# Shaping an antibody against a DjlA N-terminal domain protein

The target is a co-chaperone DjlA N-terminal domain-containing protein from Hyphomicrobiales: MTKSLDHHEALIYTMVTTSAVDRTMSGAELARIGEIVSHLPIFADYDANGLVDASQACGELLGSESGLDIVLDLVRSSLPMRLRETAYALALEIAAADLDVRPEETRFLELLAEALEIDMLTKSAIERGIRARNQVL

The starting binder is an antibody Fv: VH: QVQLVQSGAEVKKPGASVKVSCKASGYIITDYMMNWMRQAPGQGLEWMGWILANGSLTTYADKFQGRVTFTLDTSISTAYMELSRLRSDDTAVYYCARELDTRGAQPAYWGQGTLVTVSS VL: DVVMTQSPLSLPVTLGQPASISCRSSQSLRFIFGTNSLHWYLQKPGQSPQLLIYLASNRASGVPDRFSGSGSGTDFTLKISRVEAEDVGVYYCMQNVFFLATFGQGTKLEIK

Predicted starting complex, target first:
């Protein structure tokens, strides 16, 4: 039984759960997570070869009874306070990759913000930044 | 129109390697997950793994780990599956299949299959 | 590993009659909000497999409405309301909920 995650795994679980809240992930969603893990500074010391195994471990927990609550508790307990905002930002970035955020993703983002105790100003600032980054003409 | 056209049948001896090609048309091969499956004569379907070039990700079913390699040649829109140290029980039809789309990674567009026969 | 078990393995059916195929998984295929990563395929004689049903209940493009899927969690069913001659072949269920896929053993549907 896994009792804790390191911060890389916690961020990966956050991104995987966002992608998987209403079905299995598509190739596009998994590729987005792979790009983040390959390029984001917090993952500079992470062996990207572990991504699929971490994603599978997350999916197995999500399939269990109360799996979402278990994953949220693991992410909350495993992240340093300063990375909670990072987790929310990554979840939102993953949700936005489909162009339209689905109702299930919106519900997950609300639960995540609550579990990580993201205040409303910070949440709104992150949402505005992600929207600005993904604008199209 | 998504189409996957695979290379022709092969006969190999035990201990050899085989490389099956899967030429894709109607989409950009790097944008979608490509699955590989096989089916031994008279048997059911067996998933071997997938490759996703965007994100530089591969996964192999445990049974094949260490013997199979998936690659892409994007210049000719072709996926490859190479299986090494062949045994007689590797005799099968091998399939490539592209994922559906944003509705899921399940194989949806299948190649015609490639028979690989491993015999002395 | 998730094991997929189909029943029956052989299904002789009279033309025009309904048919039903069961698929059971060793682990829940349900994710949050009720999505199930369970799919159905038909392999007609001499052909590649074709996707019939995805995410338990959605018909793939071009699949006749006499095919329907249902179930959740660990128990899933494919139904054919009225079997036609072109429905002959082997039916497989498949899951890919954890980035690793597994197929059921197959159900051979034959006209008797």
């Amino acid at each position: 039984m896994t009792k804790s995650l390191d911060h890389h795994e916690a961020l990966i679980y956050t991104m995987v759960t966002t992608s998987a809240v209403d079905r299995t992930m598509s190739g596009a969603e998994l590729a987005r997570i792979g790009e983040i893990v390959s390029h984001l500074p917090i993952f500079a010391d992470y062996d990207a070869n572990g991504l699929v195994d971490a994603s599978q471990a997350c999916g197995e927990l999500l399939g269990s009874e109360s799996g979402l609550d278990i994953v949220l508790d693991l992410v909350r307990s495993s992240l340093p306070m300063r990375l909670r905002e990072t987790a929310y930002a990554l979840a939102l970035e993953i949700a936005a990759a489909d162009l339209d955020v689905r109702p299930e993703e919106t519900r997950f983002l609300e639960l995540l913000a609550e579990a990580l105790e993201i205040d409303m100003l910070t949440k709104s600032a992150i949402e505005r930044g992600i929207r600005a980054r993904n604008q199209v003409l | 129109q998504v189409q996957l056209v695979q290379s022709g049948a092969e006969v190999k001896k035990p201990g050899a390697s085989v490389k099956v090609s899967c030429k894709a048309s109607g989409y950009i091969i790097t944008d979608y997950m490509m699955n590989w499956m096989r089916q031994a004569p008279g048997q059911g379907l067996e998933w071997m793994g997938w490759i996703l070039a965007n994100g530089s990700l591969t996964t192999y079913a445990d049974k094949f780990q260490g013997r199979v390699t998936f690659t892409l040649d994007t210049s000719i829109s072709t996926a490859y599956m190479e299986l090494s140290r062949l045994r007689s029980d590797d005799t099968a039809v091998y399939y490539c299949a592209r994922e559906l789309d944003t509705r899921g990674a399940q194989p949806a567009y299948w190649g015609q299959g490639t028979l690989v026969t491993v015999s002395s | 590993d998730v094991v997929m078990t189909q029943s029956p393995l052989s299904l002789p059916v009279t033309l025009g009659q309904p048919a039903s195929i069961s698929c059971r998984s060793s682990q829940s295929l349900r994710f949050i909000f009720g999505t199930n990563s369970l799919h159905w395929y038909l392999q007609k004689p001499g052909q590649s497999p074709q996707l019939l049903i995805y995410l338990a209940s959605n018909r793939a493009s071009g699949v006749p409405d006499r095919f329907s899927g249902s179930g959740s969690g660990t128990d899933f069913t494919l139904k054919i309301s009225r079997v036609e001659a072109e429905d002959v072949g082997v039916y497989y269920c498949m899951q890919n909920v954890f980035f690793l896929a597994t197929f059921g053993q197959g159900t051979k549907l034959e006209i008797k």

The site centres on a target loop, V21 to S26, and the helix that follows from G27. Helical residues from L51 to L68 and E104 to L111 flank it.

Binder residues carry the prefix VH or VL, and unprefixed residues belong to the target. Numbering is sequential along each chain. All structures and outcomes here are computed predictions, plausible but unverified by measurement.

## The helices at G27 and Q56

The first design combines VH E99→N and VH A105→L. The glutamate hydrogen-bonds to the backbone of G27, and the alanine grazes M25 and S26. The pair is predicted to leave the binder holding the target far less tightly. No reliable pose emerges, so a lost hydrogen bond and crowding by leucine are only possibilities. The start remains the running best.

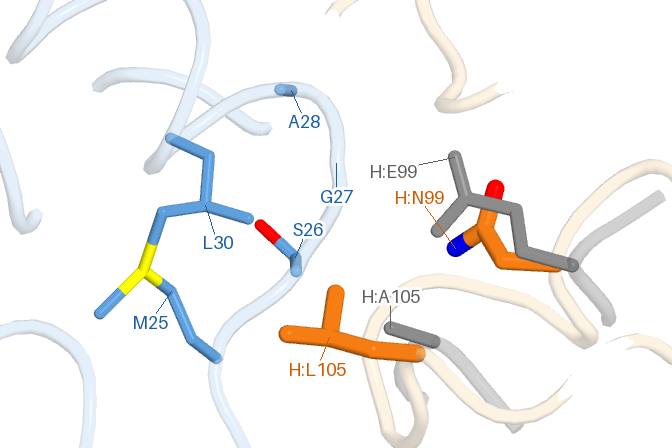
VH E99→N and VH A105→L near M25, S26 and G27, with old side chains gray, new ones orange and target residues blue. The close-ups each come from a single predicted structure, whose polar contacts are dashed; the discussion ignores those that don't recur across predictions.

Next comes VL L100→Y, where the leucine rests against Q56. This variant's modelled binding is on par with that of the running best. Tyrosine only brushes Q56, suggesting that close packing here matters little. Leucine stays.

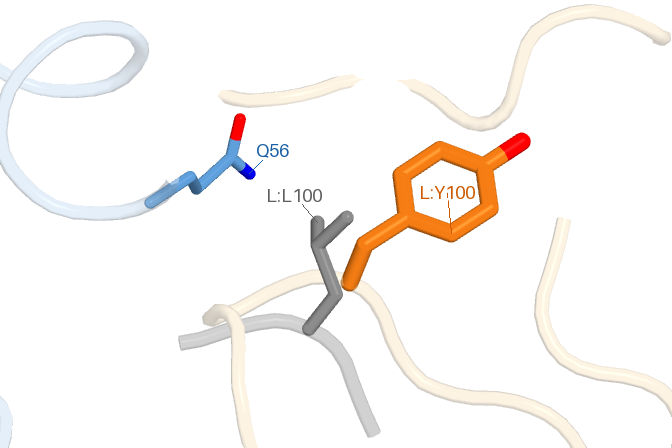
VL L100→Y beside Q56.

VH L52→T replaces a leucine lying across G27, L30 and A31. With this mutation, the binder is expected to bind far less strongly, and leucine is retained. The pose is uncertain, but a short, polar threonine probably covers this nonpolar helix face poorly.

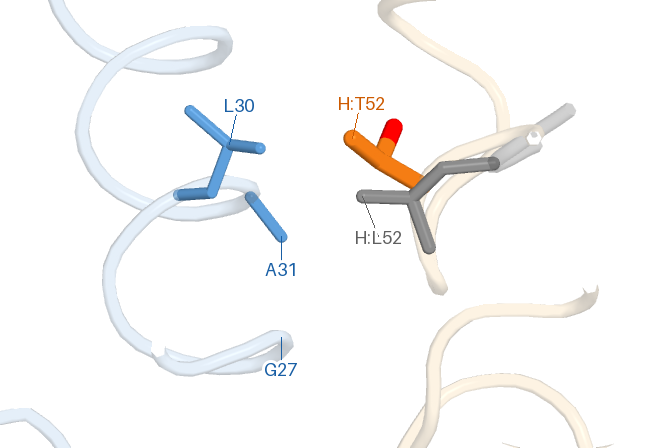
VH L52→T beside G27, L30 and A31.

## The target loop and its flanks

VL I32→P changes a CDR-L1 residue that touches V21, L62 and L68. The prediction is much tighter binding, and this design becomes the running best. Proline keeps V21 and L68, while VL F33 gains a backbone-to-backbone hydrogen bond with V21, VL F31 reaches D22 and VH L57 meets V52. Proline restricts the backbone, so it may hold CDR-L1 in a shape that matches the target loop.

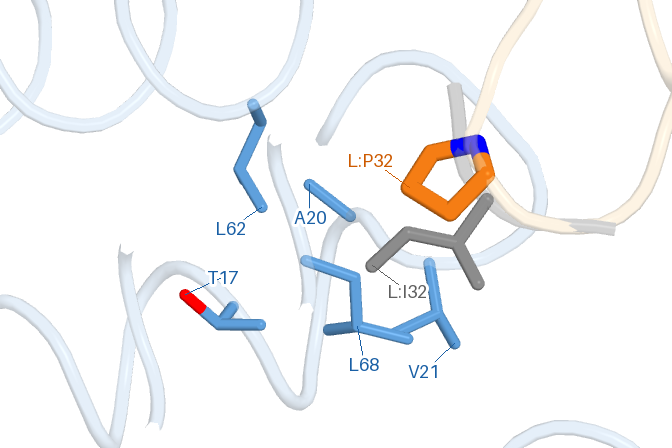
VL I32→P among V21, L62 and L68.

The next design pairs VL F31→N with the reversal VL P32→I. The phenylalanine lies along D22, R23 and T24, and the proline against V21 and L68. Computed binding is far weaker, so neither mutation is kept. There is no dependable pose to inspect. Giving up proline could explain the drop, which leaves the cost of asparagine unknown.

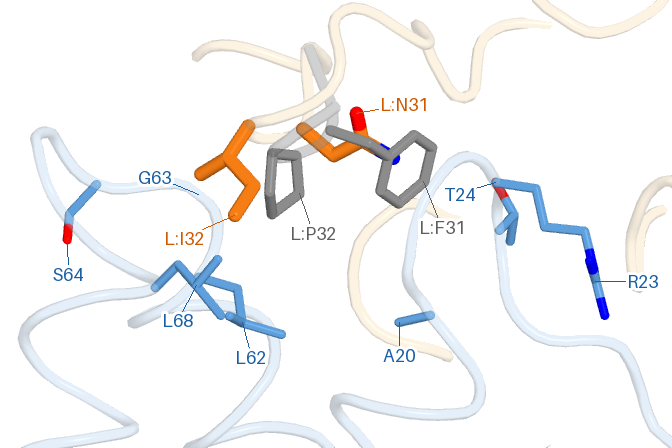
VL F31→N and VL P32→I near R23, T24, L62 and L68.

VH A105→L now accompanies VL F33→Y. The alanine sits lightly against T24, M25 and S26, while the phenylalanine ring contacts V21, L68, E104 and R107. So edited, the binder is expected to bind much less strongly, and the pair is dropped. Tyrosine preserves its predecessor's contacts and leucine presses closer to the loop, but VH M33 loses G27 and VH L57 loses V52. Leucine may displace VH, or the added hydroxyl may be costly to bury.

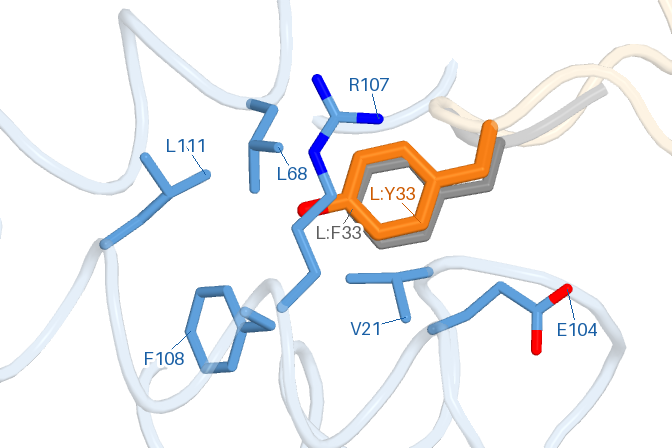
VL F33→Y among V21, L68, E104 and R107.

## CDR-H3 and the surface around R23

VH T102→S and VL T35→S each remove a methyl group. The first threonine bonds through its backbone to R23, and the second to the backbone of D22. Predicted binding is about as tight as before. Both hydrogen bonds survive and VL S35 touches R23, so the methyl groups seem dispensable. The running best keeps its threonines.

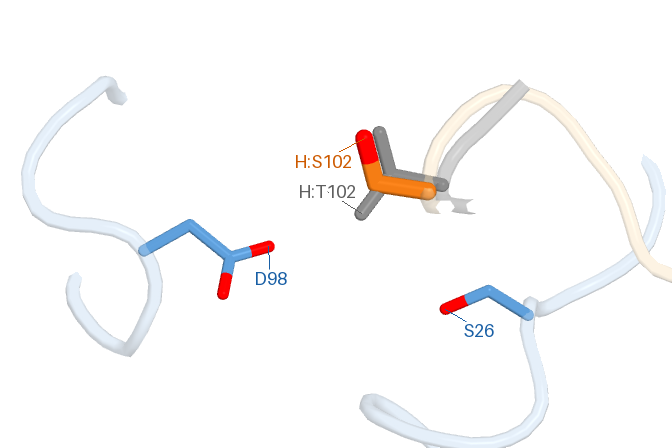
VH T102→S near S26 and D98.

VH D101→L replaces an aspartate that only skims S26. This variant's computed binding is weaker than that of the running best, so aspartate stays. Leucine makes glancing contacts with R23, S26, A28 and D98. Although VL F31 gains V21 and VL F33 gains L111, VH T102 loses its bond to R23 and VH W50 loses V52. The aspartate may help shape CDR-H3 despite touching so little.

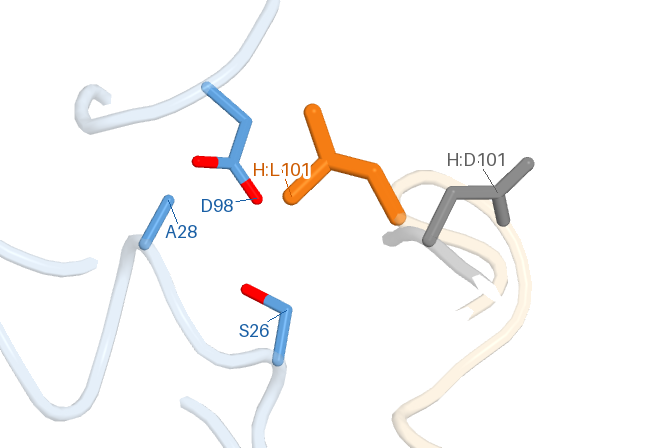
VH D101→L near S26, A28 and D98.

VH T102→E and VH G104→D add two acidic side chains. The threonine has its backbone bond to R23, and the glycine scarcely reaches T24. The binder is expected to bind more strongly, and both mutations carry forward. VH D104 forms a salt bridge with R23, the backbone of VH E102 bonds to S26, and VH E99 gains a bond to the backbone of A28. These gains plausibly outweigh a lost bond from VL S37 to T24 and the approach of VH R103 to the like-charged R102.

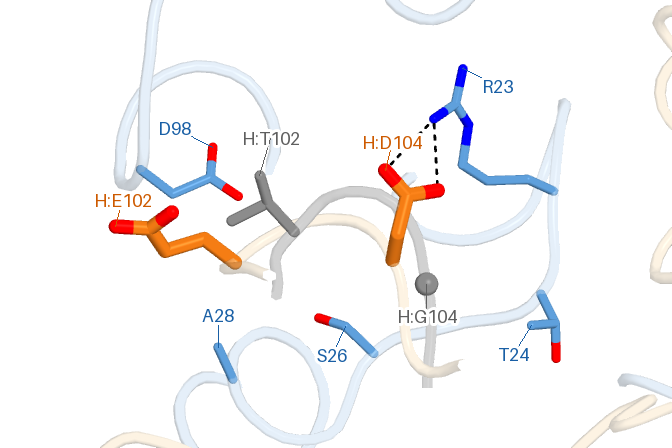
VH T102→E and VH G104→D near R23, T24, S26 and A28.

## The helix from V52 to E60

VH T58→L alters a residue at the fringe of V52. In the model, it leaves binding about as tight as before and is not adopted. Leucine is equally peripheral, which probably explains the tolerance, although VL F98 loses a contact with V16.

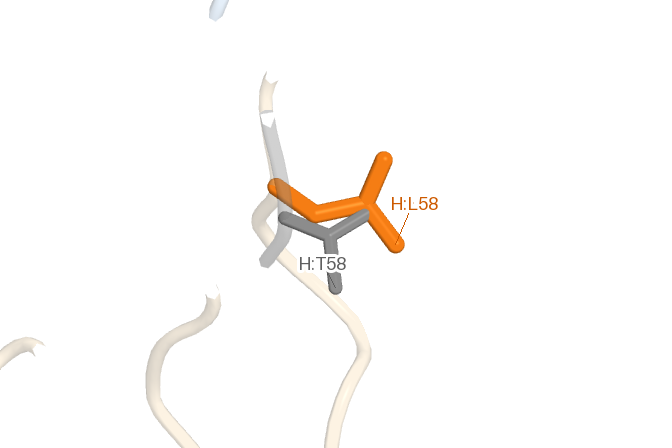
VH T58→L, with no target residue near enough to draw.

VH T58→L returns alongside VL F99→L, whose phenylalanine contacts M25, L30 and S55. This variant's predicted binding is stronger, and it becomes the running best with both mutations. VL L99 keeps M25 and meets Q56. VL F98 trades V16 and A20 for E60, VL L100 settles against Q56, and VH A105 eases off S26. Since VH T58→L alone changes little, the gain likely comes from VL F99→L, whose smaller side chain may let CDR-L3 sit better along the helix.

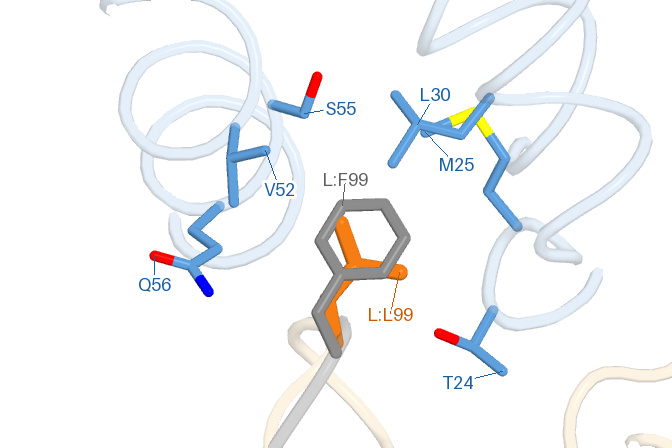
VL F99→L among M25, L30, S55 and Q56.

## Either side of S26

VH E102→P comes with VH R103→G. The glutamate bonds through its backbone to S26 and rests on A28, while the arginine lies against R102. The binder is expected to bind far less strongly, and both are rejected. The new residues make only faint contacts, the S26 bond disappears, and VH E99 loses its bond to A28. Proline lacks a backbone NH and glycine adds flexibility, so a disturbed loop may cost more than relieving the repulsion saves.

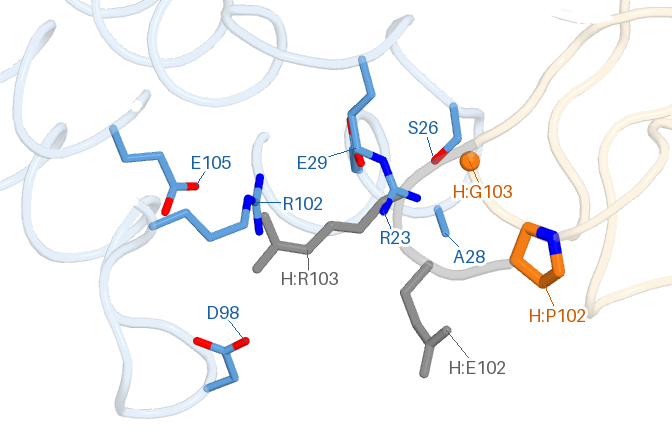
VH E102→P and VH R103→G near R23, S26, A28 and R102.

VH E102→D shortens the same glutamate, while VL S37→Y enlarges a serine that grazes R23 and T24. Together they are predicted to leave binding much looser, and neither is kept. Aspartate retains the S26 bond but loses A28, as does VH E99. Tyrosine bonds to the backbones of A20 and R23, yet VL F31 comes away from D22 and R23. The new ring may be making contacts at its neighbour's expense, though the two mutations cannot be separated.

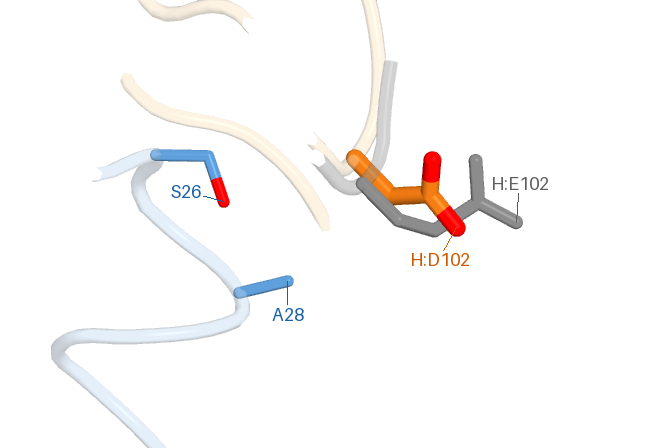
VH E102→D beside S26 and A28.

VH D31→L and VL F31→D change an aspartate barely within reach of A28 and a ring spanning A20, D22, R23 and T24. Modelled binding is far weaker than that of the running best, which stands. Leucine remains marginal, and VL D31 only skims A20 and R23. Despite added packing on S26 and L62, VL P32 loses V21, VL F33 loses its backbone bond, and VL L100 loses Q56. One plausible reading is that the ring supports all of CDR-L1, whereas a carboxylate sits poorly near D22.

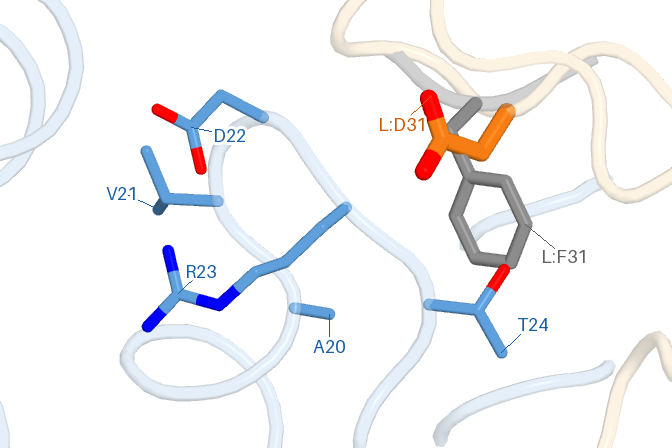
VL F31→D beside A20, D22, R23 and T24.

VH L57→W and VH A105→L add bulk where leucine contacts L30 and V52 and alanine brushes T24 to S26. The binder is expected to bind much less strongly, so both are discarded. Tryptophan additionally reaches G34 and L51, but VH L105 engages only T24, VH E99 loses its A28 bond, and VL F33 loses D22. All three designs containing VH A105→L fare badly, suggesting limited room there, although that mutation is never tested alone.

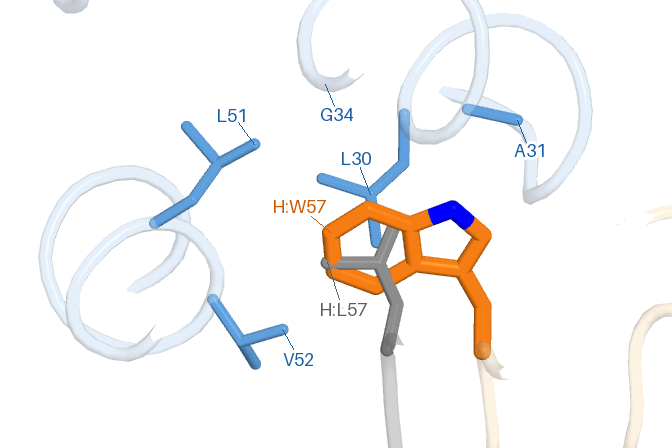
VH L57→W among L30, G34, L51 and V52.

VH E102→T restores the starting residue in place of the glutamate contacting S26 and A28. Predicted binding is just about as tight, and glutamate stays. Threonine makes the same backbone bond and packing contact. This points to VH G104→D as the likely source of the earlier paired gain.

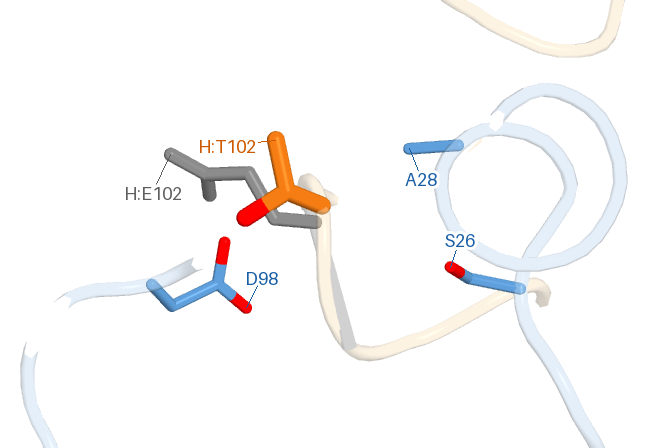
VH E102→T near S26, A28 and D98.

VL T35→S and VL V97→S replace a threonine bonded to the backbone of D22 and a valine whose backbone bonds to T24. This variant's computed binding is on par with that of the running best, and it is not adopted. The D22 bond persists and the T24 bond is lost, perhaps offset by new packing elsewhere on S26, L62 and G63.

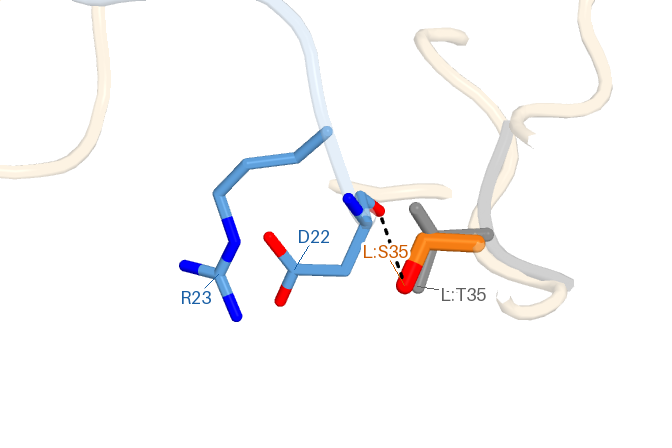
VL T35→S beside D22 and R23.

## The whole interface

The best design carries VH T58→L, VH T102→E, VH G104→D, VL I32→P and VL F99→L. It is predicted to bind far more strongly than the start, with a confidently modelled interface.

Its sequence is: VH: QVQLVQSGAEVKKPGASVKVSCKASGYIITDYMMNWMRQAPGQGLEWMGWILANGSLLTYADKFQGRVTFTLDTSISTAYMELSRLRSDDTAVYYCARELDERDAQPAYWGQGTLVTVSS VL: DVVMTQSPLSLPVTLGQPASISCRSSQSLRFPFGTNSLHWYLQKPGQSPQLLIYLASNRASGVPDRFSGSGSGTDFTLKISRVEAEDVGVYYCMQNVFLLATFGQGTKLEIK

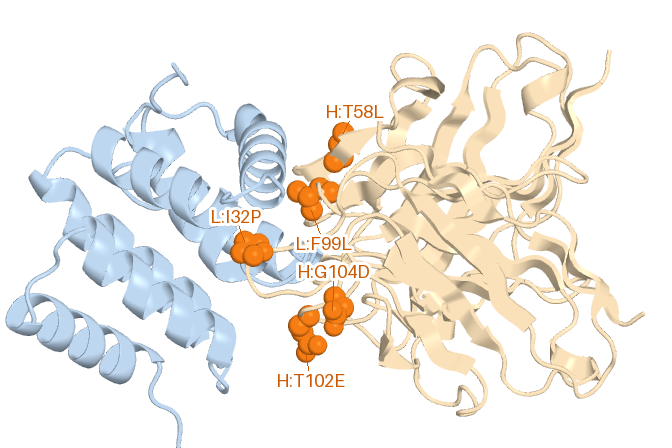
The final complex, with the target pale blue, the binder pale orange and side chains that differ from the start as orange spheres.

Along the target loop, the predictions favor a constraining proline at VL 32 between phenylalanines at VL 31 and VL 33, with a small hydroxyl side chain at VL 35 for the D22 backbone. In CDR-H3, they favor aspartate at VH 104 opposite R23, aspartate at VH 101, and probably glutamate at VH 99 for the backbones of G27 and A28. Nonpolar side chains suit the helices: VH W50, VH L52 and VH L57 around L30, and leucine at VL 99 between M25 and Q56.

VH 58, VH 102 and VL 100 tolerate some variation. The predictions argue against a short polar residue at VH 52 or leucine at VH 101. More tentatively, since the evidence comes from paired mutations, they disfavor bulk at VH 105 or VL 37, a small polar residue at VL 31, and proline with glycine at VH 102 and VH 103.